Changing a nanobody against an SIS domain protein

The starting design is a nanobody of 118 residues that sits against helices and a loop of an SIS domain-containing protein from the Terrabacteria group.

Target: MTSQRLREMLDEHLESAGMLANVFPAVEALGDAICEALGNGNQIITFGNGGSAAEAGHLAAELLGRAGREREPLAAIALNADAATVTAIANDYGYAEVFARQVRGLANAGDIVLGISTSGRSENVLRGLRAGHDAGAVTALLTGDAGTQGSDGVDHLVGVPSSSTSRIQELHLIVVHLLCEIVDAWAMDQGGASTRPRPKASAAAPSRPARSPSSAGRTSRSRTN

Starting nanobody: QVQLQESGGGLVQAGGSLRLSCAASGYTFSDFNFGWYRQAPGKEREFVAAIHWNGMTGYADSVKGRFTISRDNAKNTVYLQMNSLKPEDTAVYYCAARPPDDEYKRYWGQGTQVTVSS

Modelled complex:
Amino acid sequence: MTSQRLREMLDEHLESAGMLANVFPAVEALGDAICEALGNGNQIITFGNGGSAAEAGHLAAELLGRAGREREPLAAIALNADAATVTAIANDYGYAEVFARQVRGLANAGDIVLGISTSGRSENVLRGLRAGHDAGAVTALLTGDAGTQGSDGVDHLVGVPSSSTSRIQELHLIVVHLLCEIVDAWAMDQGGASTRPRPKASAAAPSRPARSPSSAGRTSRSRTN
Amino acid sequence: QVQLQESGGGLVQAGGSLRLSCAASGYTFSDFNFGWYRQAPGKEREFVAAIHWNGMTGYADSVKGRFTISRDNAKNTVYLQMNSLKPEDTAVYYCAARPPDDEYKRYWGQGTQVTVSS
Repeated sequence: MTSQRLREMLDEHLESAGMLANVFPAVEALGDAICEALGNGNQIITFGNGGSAAEAGHLAAELLGRAGREREPLAAIALNADAATVTAIANDYGYAEVFARQVRGLANAGDIVLGISTSGRSENVLRGLRAGHDAGAVTALLTGDAGTQGSDGVDHLVGVPSSSTSRIQELHLIVVHLLCEIVDAWAMDQGGASTRPRPKASAAAPSRPARSPSSAGRTSRSRTN
Repeated sequence: QVQLQESGGGLVQAGGSLRLSCAASGYTFSDFNFGWYRQAPGKEREFVAAIHWNGMTGYADSVKGRFTISRDNAKNTVYLQMNSLKPEDTAVYYCAARPPDDEYKRYWGQGTQVTVSS
């Protein structure tokens, strides 16, 4: 009985993973958008709940650290990472606001705001994505079957072919690694040059001070050739 | 509950073709995901092909390009078209059905024998 149940879970994974190539066009489009944002000096902001929070952290760690190949660190932040911020917002504004409030404070136009939600219906994720849209960011959602059943208005939707939370999260980790491979290949073509953030507050006309953070340049980590 | 009946197996020469059918009864067919598995003597049952309720399909590497899974929701039937058959395709082929929300429950047919002679 236990061995049969474990076999059933493995077979479900194999079935769903066998279909994953069907979403490669969406993964490639998102990967290309990530590379464009990073090349423009923008950042990746990502978030999710539970296992999806761990996957958001995994993506940020592979961009700031590295996935497989040596390269300069790339700008990414997982909004689940700072427990003080999460608990303060949850306590003062409610848990539905824990990502949206951070996005309103951190996101710049042209950033990637990437939510991860197996159901596609987690309120705090949806509010975070809405805040990203309102900030002029490119919005993305990694989800499963339920999240693809109605357009939720994100710029990039990657719906893996499963309705089981566990299987979806397994496939989302594959997608994270596929995105990292796209980014690594792009970074190698850029020669690993350090990225400098673009000045924000580039208003059309007239020129007025925008709400921009300090213009002090990012400190690239020193790298030996 | 869900009952699955495979048919279309038999003996075929290498290079030949067979079409397996899996007739399903007892539930709303269009909500279920289906798969084909096979088991050769002395070996573990292995994944062959799957079809999602939304029409997405997936295949094991060993059959990709030779086998095609399809479904007909009006006839409550899943098919496996097997072309360019090889002796190593010899096995009992099983149809399996998954409810949309139950990762632990899968219904199996009784299997149909496919024998590919060289």

Numbering runs sequentially along each chain, with no antibody scheme. All structures and binding changes here are computed, and none has been confirmed by measurement.

The binder's framework residues Y37 and F47, along with A50 in CDR2, rest on the target's E15. From CDR3, R98 and R106 form salt bridges to an acidic stretch comprising E8, D11 and E15. CDR2 also covers the target's M19, N22, D145 and P161. Each variant is compared with the baseline, the best design so far.

1. Problem: Should we expect P100N and R106H, both in CDR3, to boost binding? Solution: No, the prediction is essentially unchanged, and the baseline stays. H106 gives up arginine's salt bridges but hydrogen-bonds to the target's E15 and lies against D11 and E12. N100 only grazes the target's D145 and S163. The new contacts may offset the lost charge pairing.

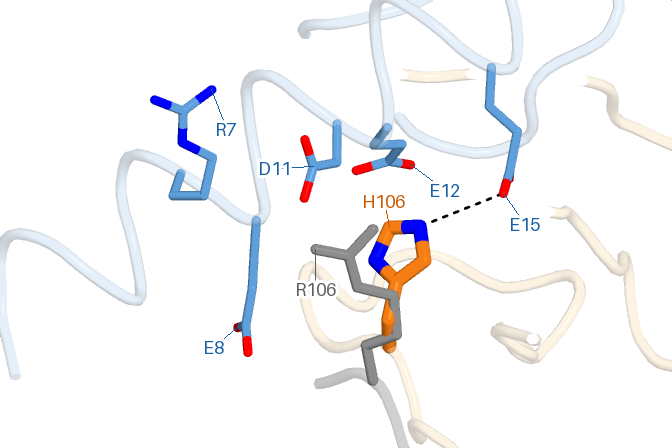
R106H near the target's E8, D11 and E15, with the old side chain gray, the new one orange and target residues blue. Each close-up shows one of several predicted models, with close polar atoms joined by dashes; some don't hold up in repeat predictions, and the text doesn't count them.

2. Problem: Does the binder hold the target better with H52F in CDR2 and R98K in CDR3? Solution: No, predicted binding is far worse, with no reliable pose. Phenylalanine cannot reproduce H52's hydrogen bond to the target's D145, and the shorter lysine may reach E15 less well than R98 does. Either could be responsible.

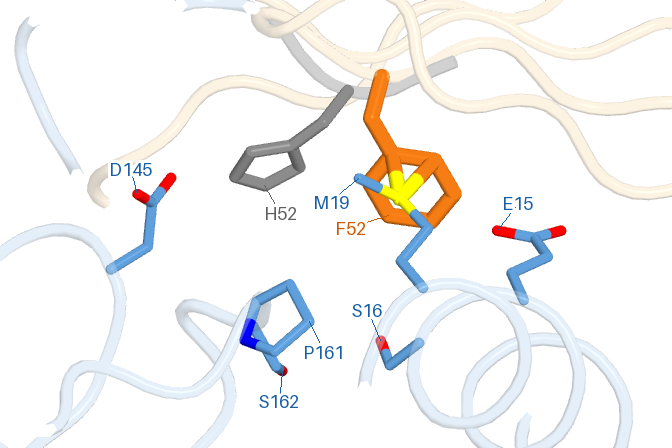
H52F beside the target's M19, D145 and P161.

3. Problem: True or false: a variant with M56L in CDR2 and R106S binds less tightly than the baseline. Solution: True, it is predicted to bind far less tightly, and its placement is uncertain. Serine lacks the charge and reach for R106's salt bridges, while branched leucine may fit the target's N22 and P161 differently from flexible methionine. The effects cannot be separated.

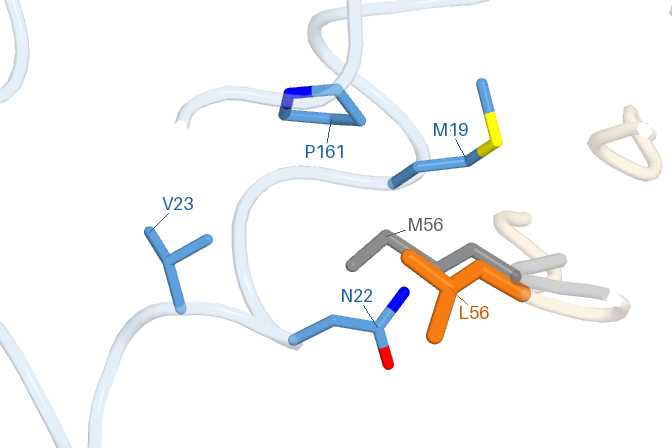
M56L among the target's M19, N22, V23 and P161.

4. Problem: What is the verdict on M56F with E103P in CDR3: tighter, looser or the same? Solution: Tighter, by prediction, and both changes enter the baseline. F56 keeps methionine's contacts with the target's N22 and P161 and extends to M19 and V23, a largely greasy surface suited to an aromatic ring. P103 rests on the target's S164, giving up a hydrogen bond there and a salt bridge to R167, but removing a negative charge near E12. Either change, or both, could supply the gain.

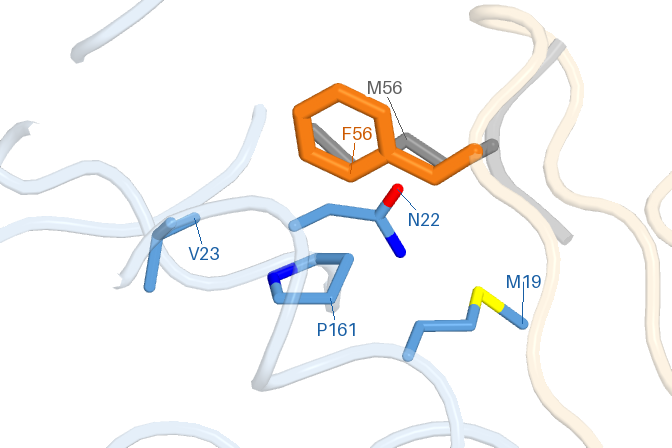
M56F with the target's M19, N22, V23 and P161.

5. Problem: Are H52N and G58S, both in CDR2, neutral for binding? Solution: No, together they are predicted to be detrimental. N52 still touches the target's M19 but loses P161 and the hydrogen bond to D145. S58 gains a hydrogen bond to the backbone of the target's E15, while the binder's T57 loses its backbone bond to N22, F56 leaves V23 and Y37 stops packing on E15. The losses apparently outweigh the gain.

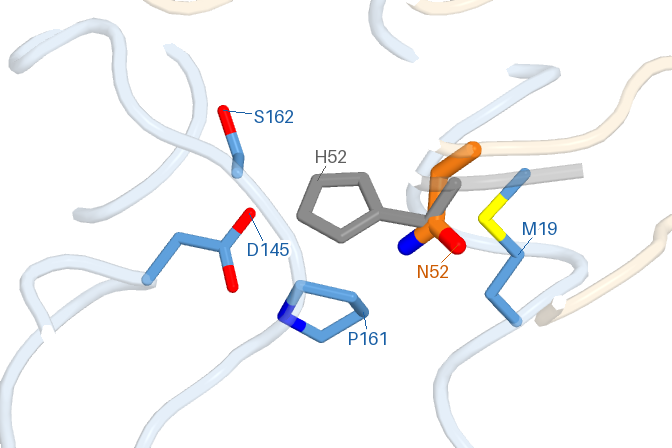
H52N near the target's M19, D145 and P161.

6. Problem: Is the CDR2 variant W53F going to bind worse? Solution: No, it is expected to bind about equally, so W53 stays. Phenylalanine still lies against the target's D145, though tryptophan's hydrogen bond to it and contact with Q149 disappear. That suggests neither is essential here.

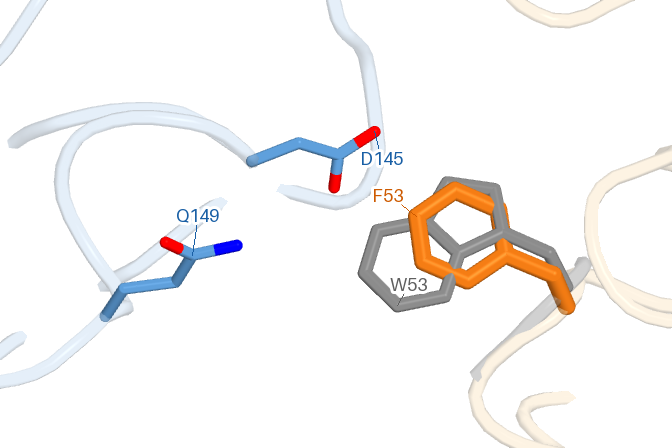
W53F beside the target's D145 and Q149.

7. Problem: Should we expect N54K and G58S in CDR2 to boost binding? Solution: No, expect little change, and neither is kept. N54 has no stable contact, and K54 only brushes the target's T148. S58 again bonds to the backbone of E15, with the same losses at the binder's Y37, F56 and T57. This looks like an even trade, and hints that H52N drives the decline in variant 5.

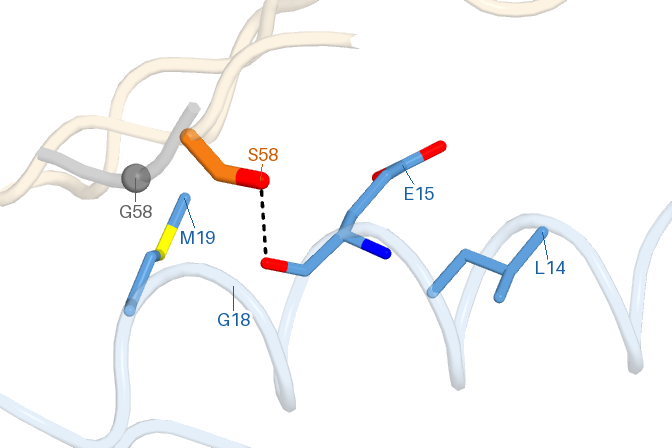
G58S next to the target's L14, E15, G18 and M19.

8. Problem: Does the binder do better with A50N in CDR2 and R106H? Solution: No, the prediction is far worse, and no convincing pose emerges. A50 sits against the target's E15, where a larger, polar asparagine may not fit. Because R106H is tolerated in variant 1, suspicion falls on A50N, though it is not isolated.

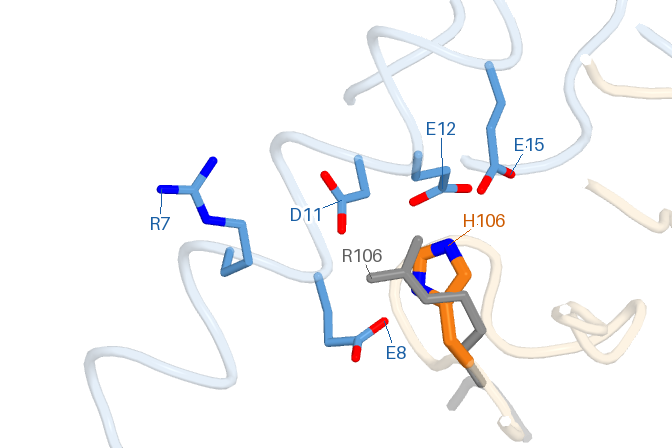
R106H near the target's E8, D11 and E15, with the variant laid onto the earlier design's pose.

9. Problem: True or false: F56W with R106H weakens binding. Solution: False; predicted binding is roughly equal, and the baseline stands. W56 keeps the target's N22, V23 and P161 but loses M19. H106 touches E8 without salt bridges, and the binder's Y104 comes away from M9. The patch seems to accept a larger ring, and the contacts don't explain why these losses cost so little.

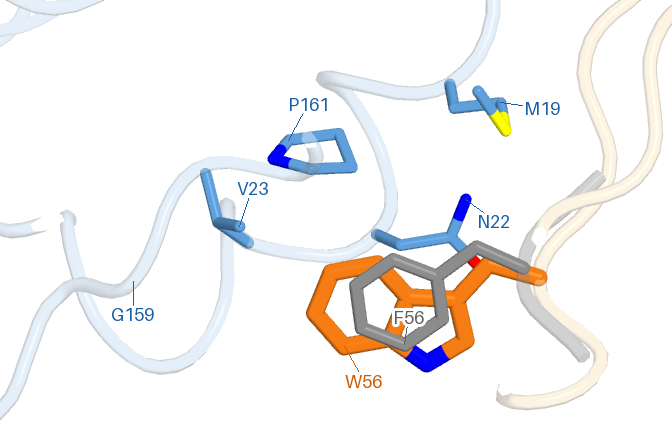
F56W among the target's M19, N22, V23 and P161.

10. Problem: Tighter, looser or the same with A50T and F56W? Solution: Looser, according to the prediction, and the pose is doubtful. Since W56 is tolerated in variant 9, the likelier cause is branched threonine crowding the target's E15 where alanine fits.

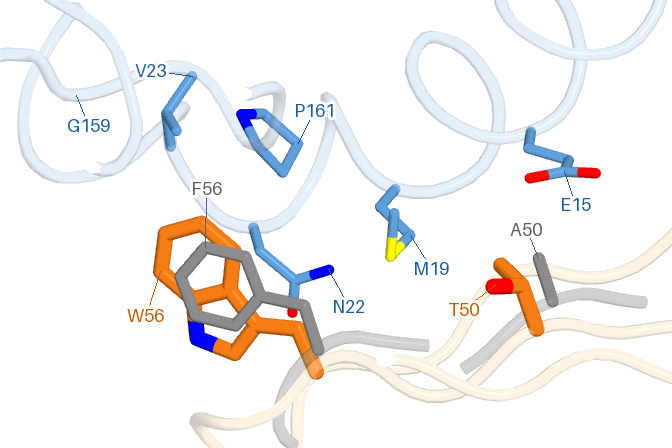
F56W and A50T with the target's E15, M19, N22, V23 and P161.

11. Problem: Is the CDR3 pair P100K and Y104S neutral? Solution: No, it brings a large predicted gain and becomes the baseline. Where proline only skims the target's S163, K100 hydrogen-bonds to it through the backbone. S104 gives up tyrosine's packing on M9 and just reaches R5, while the binder's R106 stops packing on E8. Replacing rigid proline and bulky tyrosine may let CDR3 settle better, but neither change can be credited alone.

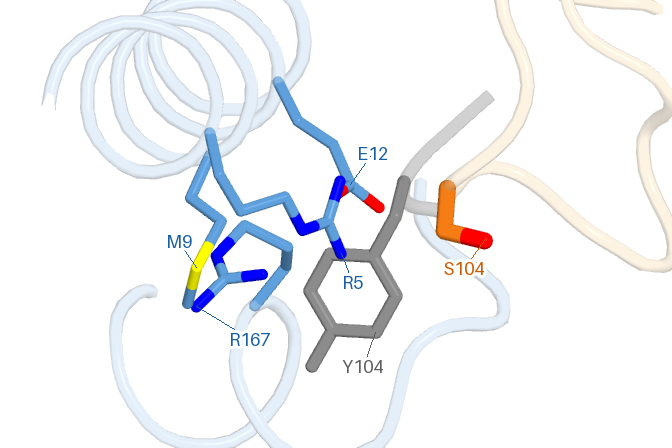
Y104S near the target's R5, M9, E12 and R167.

12. Problem: Is W53Y going to bind worse? Solution: Yes, it is predicted to. Tyrosine both packs against and hydrogen-bonds to the target's D145, as tryptophan does, so the contacts don't explain the decline.

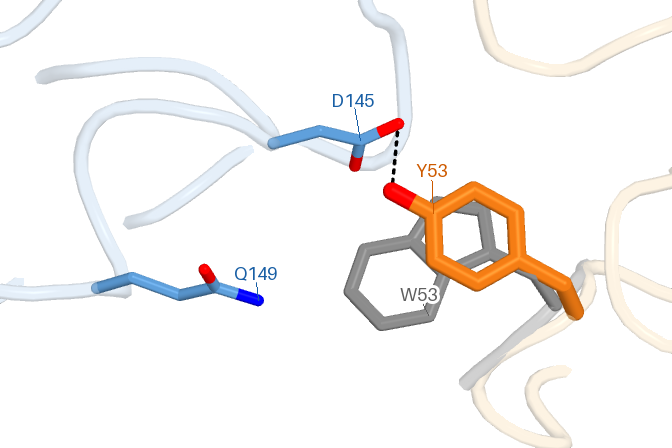
W53Y beside the target's D145 and Q149.

13. Problem: Should we expect H52W with R106H to boost binding? Solution: No, expect a steep decline, with no trustworthy pose. H52 fits among the target's M19, D145 and P161, where tryptophan may be too large. H106 would also forfeit salt bridges to D11 and E15, but its earlier tolerance makes H52W the stronger suspect.

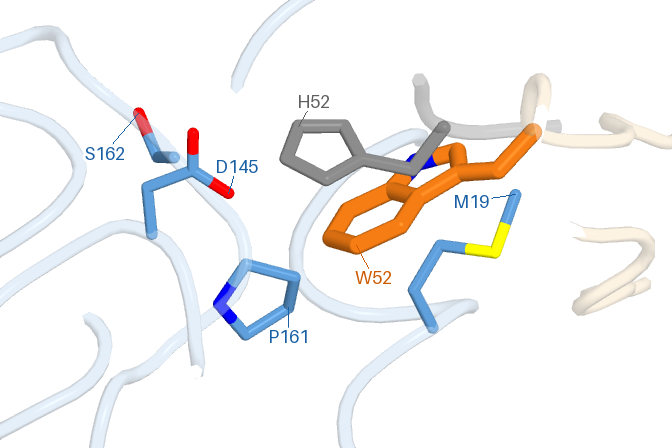
H52W among the target's M19, D145 and P161.

14. Problem: Does the binder do better with H52N alone? Solution: No, it is modelled as worse. Asparagine retains the target's M19 but loses D145 and P161. This isolates position 52 and suggests that a polar group needs histidine's reach and shape to span the site.

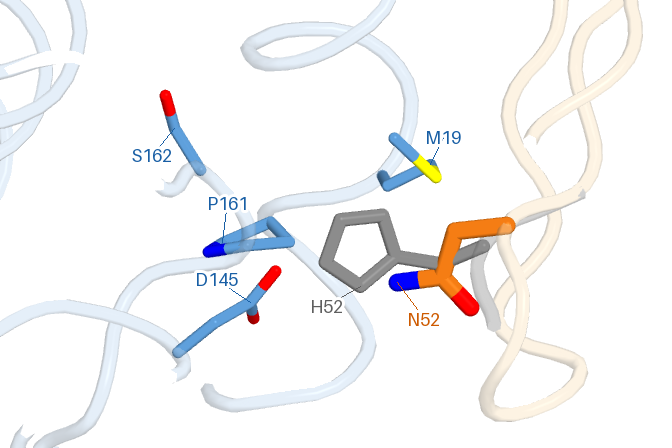
H52N with the target's M19, D145, P161 and S162.

15. Problem: True or false: N54K alone loosens binding. Solution: True, in the prediction. K54 adds a hydrogen bond to the backbone of the target's D145, but the binder's F56 loses V23, perhaps because CDR2 shifts. Variant 7 shows no such decline with G58S on an earlier baseline, so context may matter.

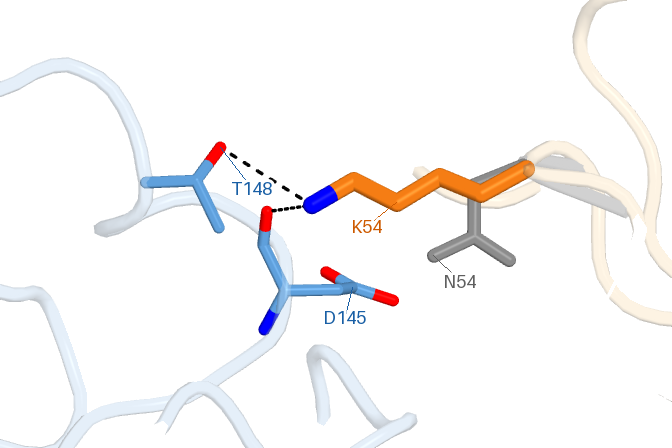
N54K near the target's D145 and T148.

16. Problem: What is the verdict on G58A: tighter, looser or the same? Solution: Looser, as computed. The added methyl presses on the target's G18 and M19, which glycine only grazes, and the binder's T57 loses its backbone bond to N22. Serine variants lose that bond too, but gain one to E15 that alanine's side chain cannot offer.

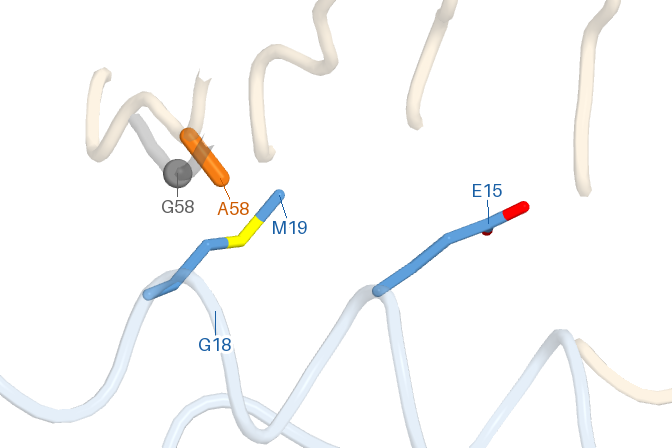
G58A next to the target's E15, G18 and M19.

17. Problem: Is Y59E in CDR2 neutral? Solution: No, it is predicted to be beneficial, and it joins the baseline. Tyrosine and glutamate both make only glancing contact with the target's G18, so the contacts leave this gain unexplained.

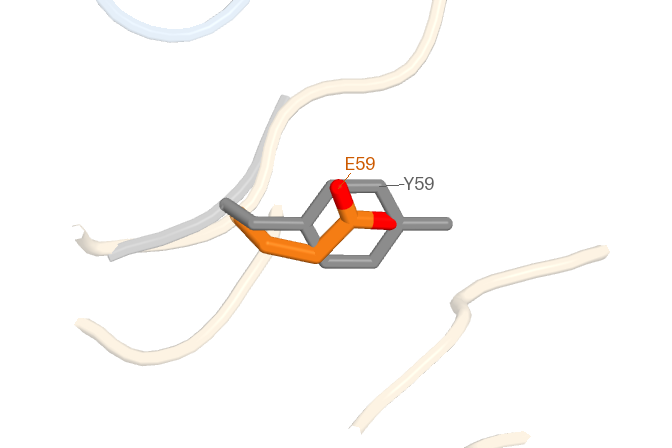
Y59E, with no target residue close enough to be drawn.

The best design carries M56F, Y59E, P100K, E103P and Y104S. It has a confidently modelled interface and is predicted to bind far better than the start.

Final nanobody: QVQLQESGGGLVQAGGSLRLSCAASGYTFSDFNFGWYRQAPGKEREFVAAIHWNGFTGEADSVKGRFTISRDNAKNTVYLQMNSLKPEDTAVYYCAARPKDDPSKRYWGQGTQVTVSS

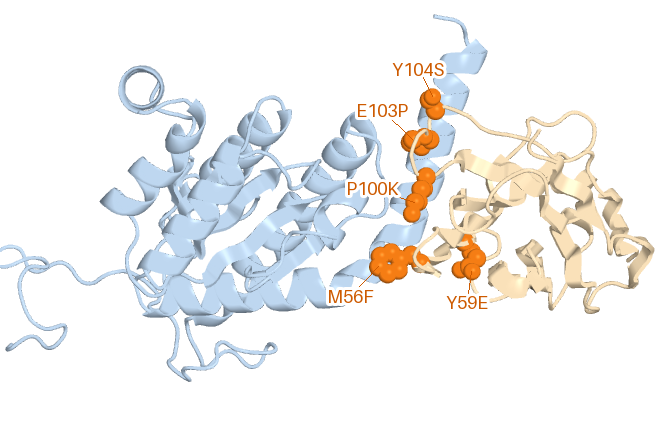
The final complex, with the target pale blue, the binder pale orange and side chains that differ from the start as orange spheres.

The predictions favor a binder that surrounds the target's E15 with Y37, F47 and a small A50, and meets its acidic helix with R98 and R106, although histidine can be tolerated at 106. In CDR2 they favor histidine at 52 to span M19, D145 and P161, tryptophan or possibly phenylalanine at 53, and an aromatic ring at 56 over the M19, N22, V23 and P161 patch. Glycine at 58 appears to preserve T57's bond to N22, and glutamate is preferred at 59 for unclear reasons. In CDR3 they favor K100 with S104, and P103 alongside CDR2's F56, each supported only as a pair.

The predictions argue against enlarging position 50, replacing H52, or introducing Y53, A58 or K54 alone. Variants containing K98, or L56 with S106, also fare poorly, though the blame is uncertain. On this target, an added contact may not help if it costs a neighboring one.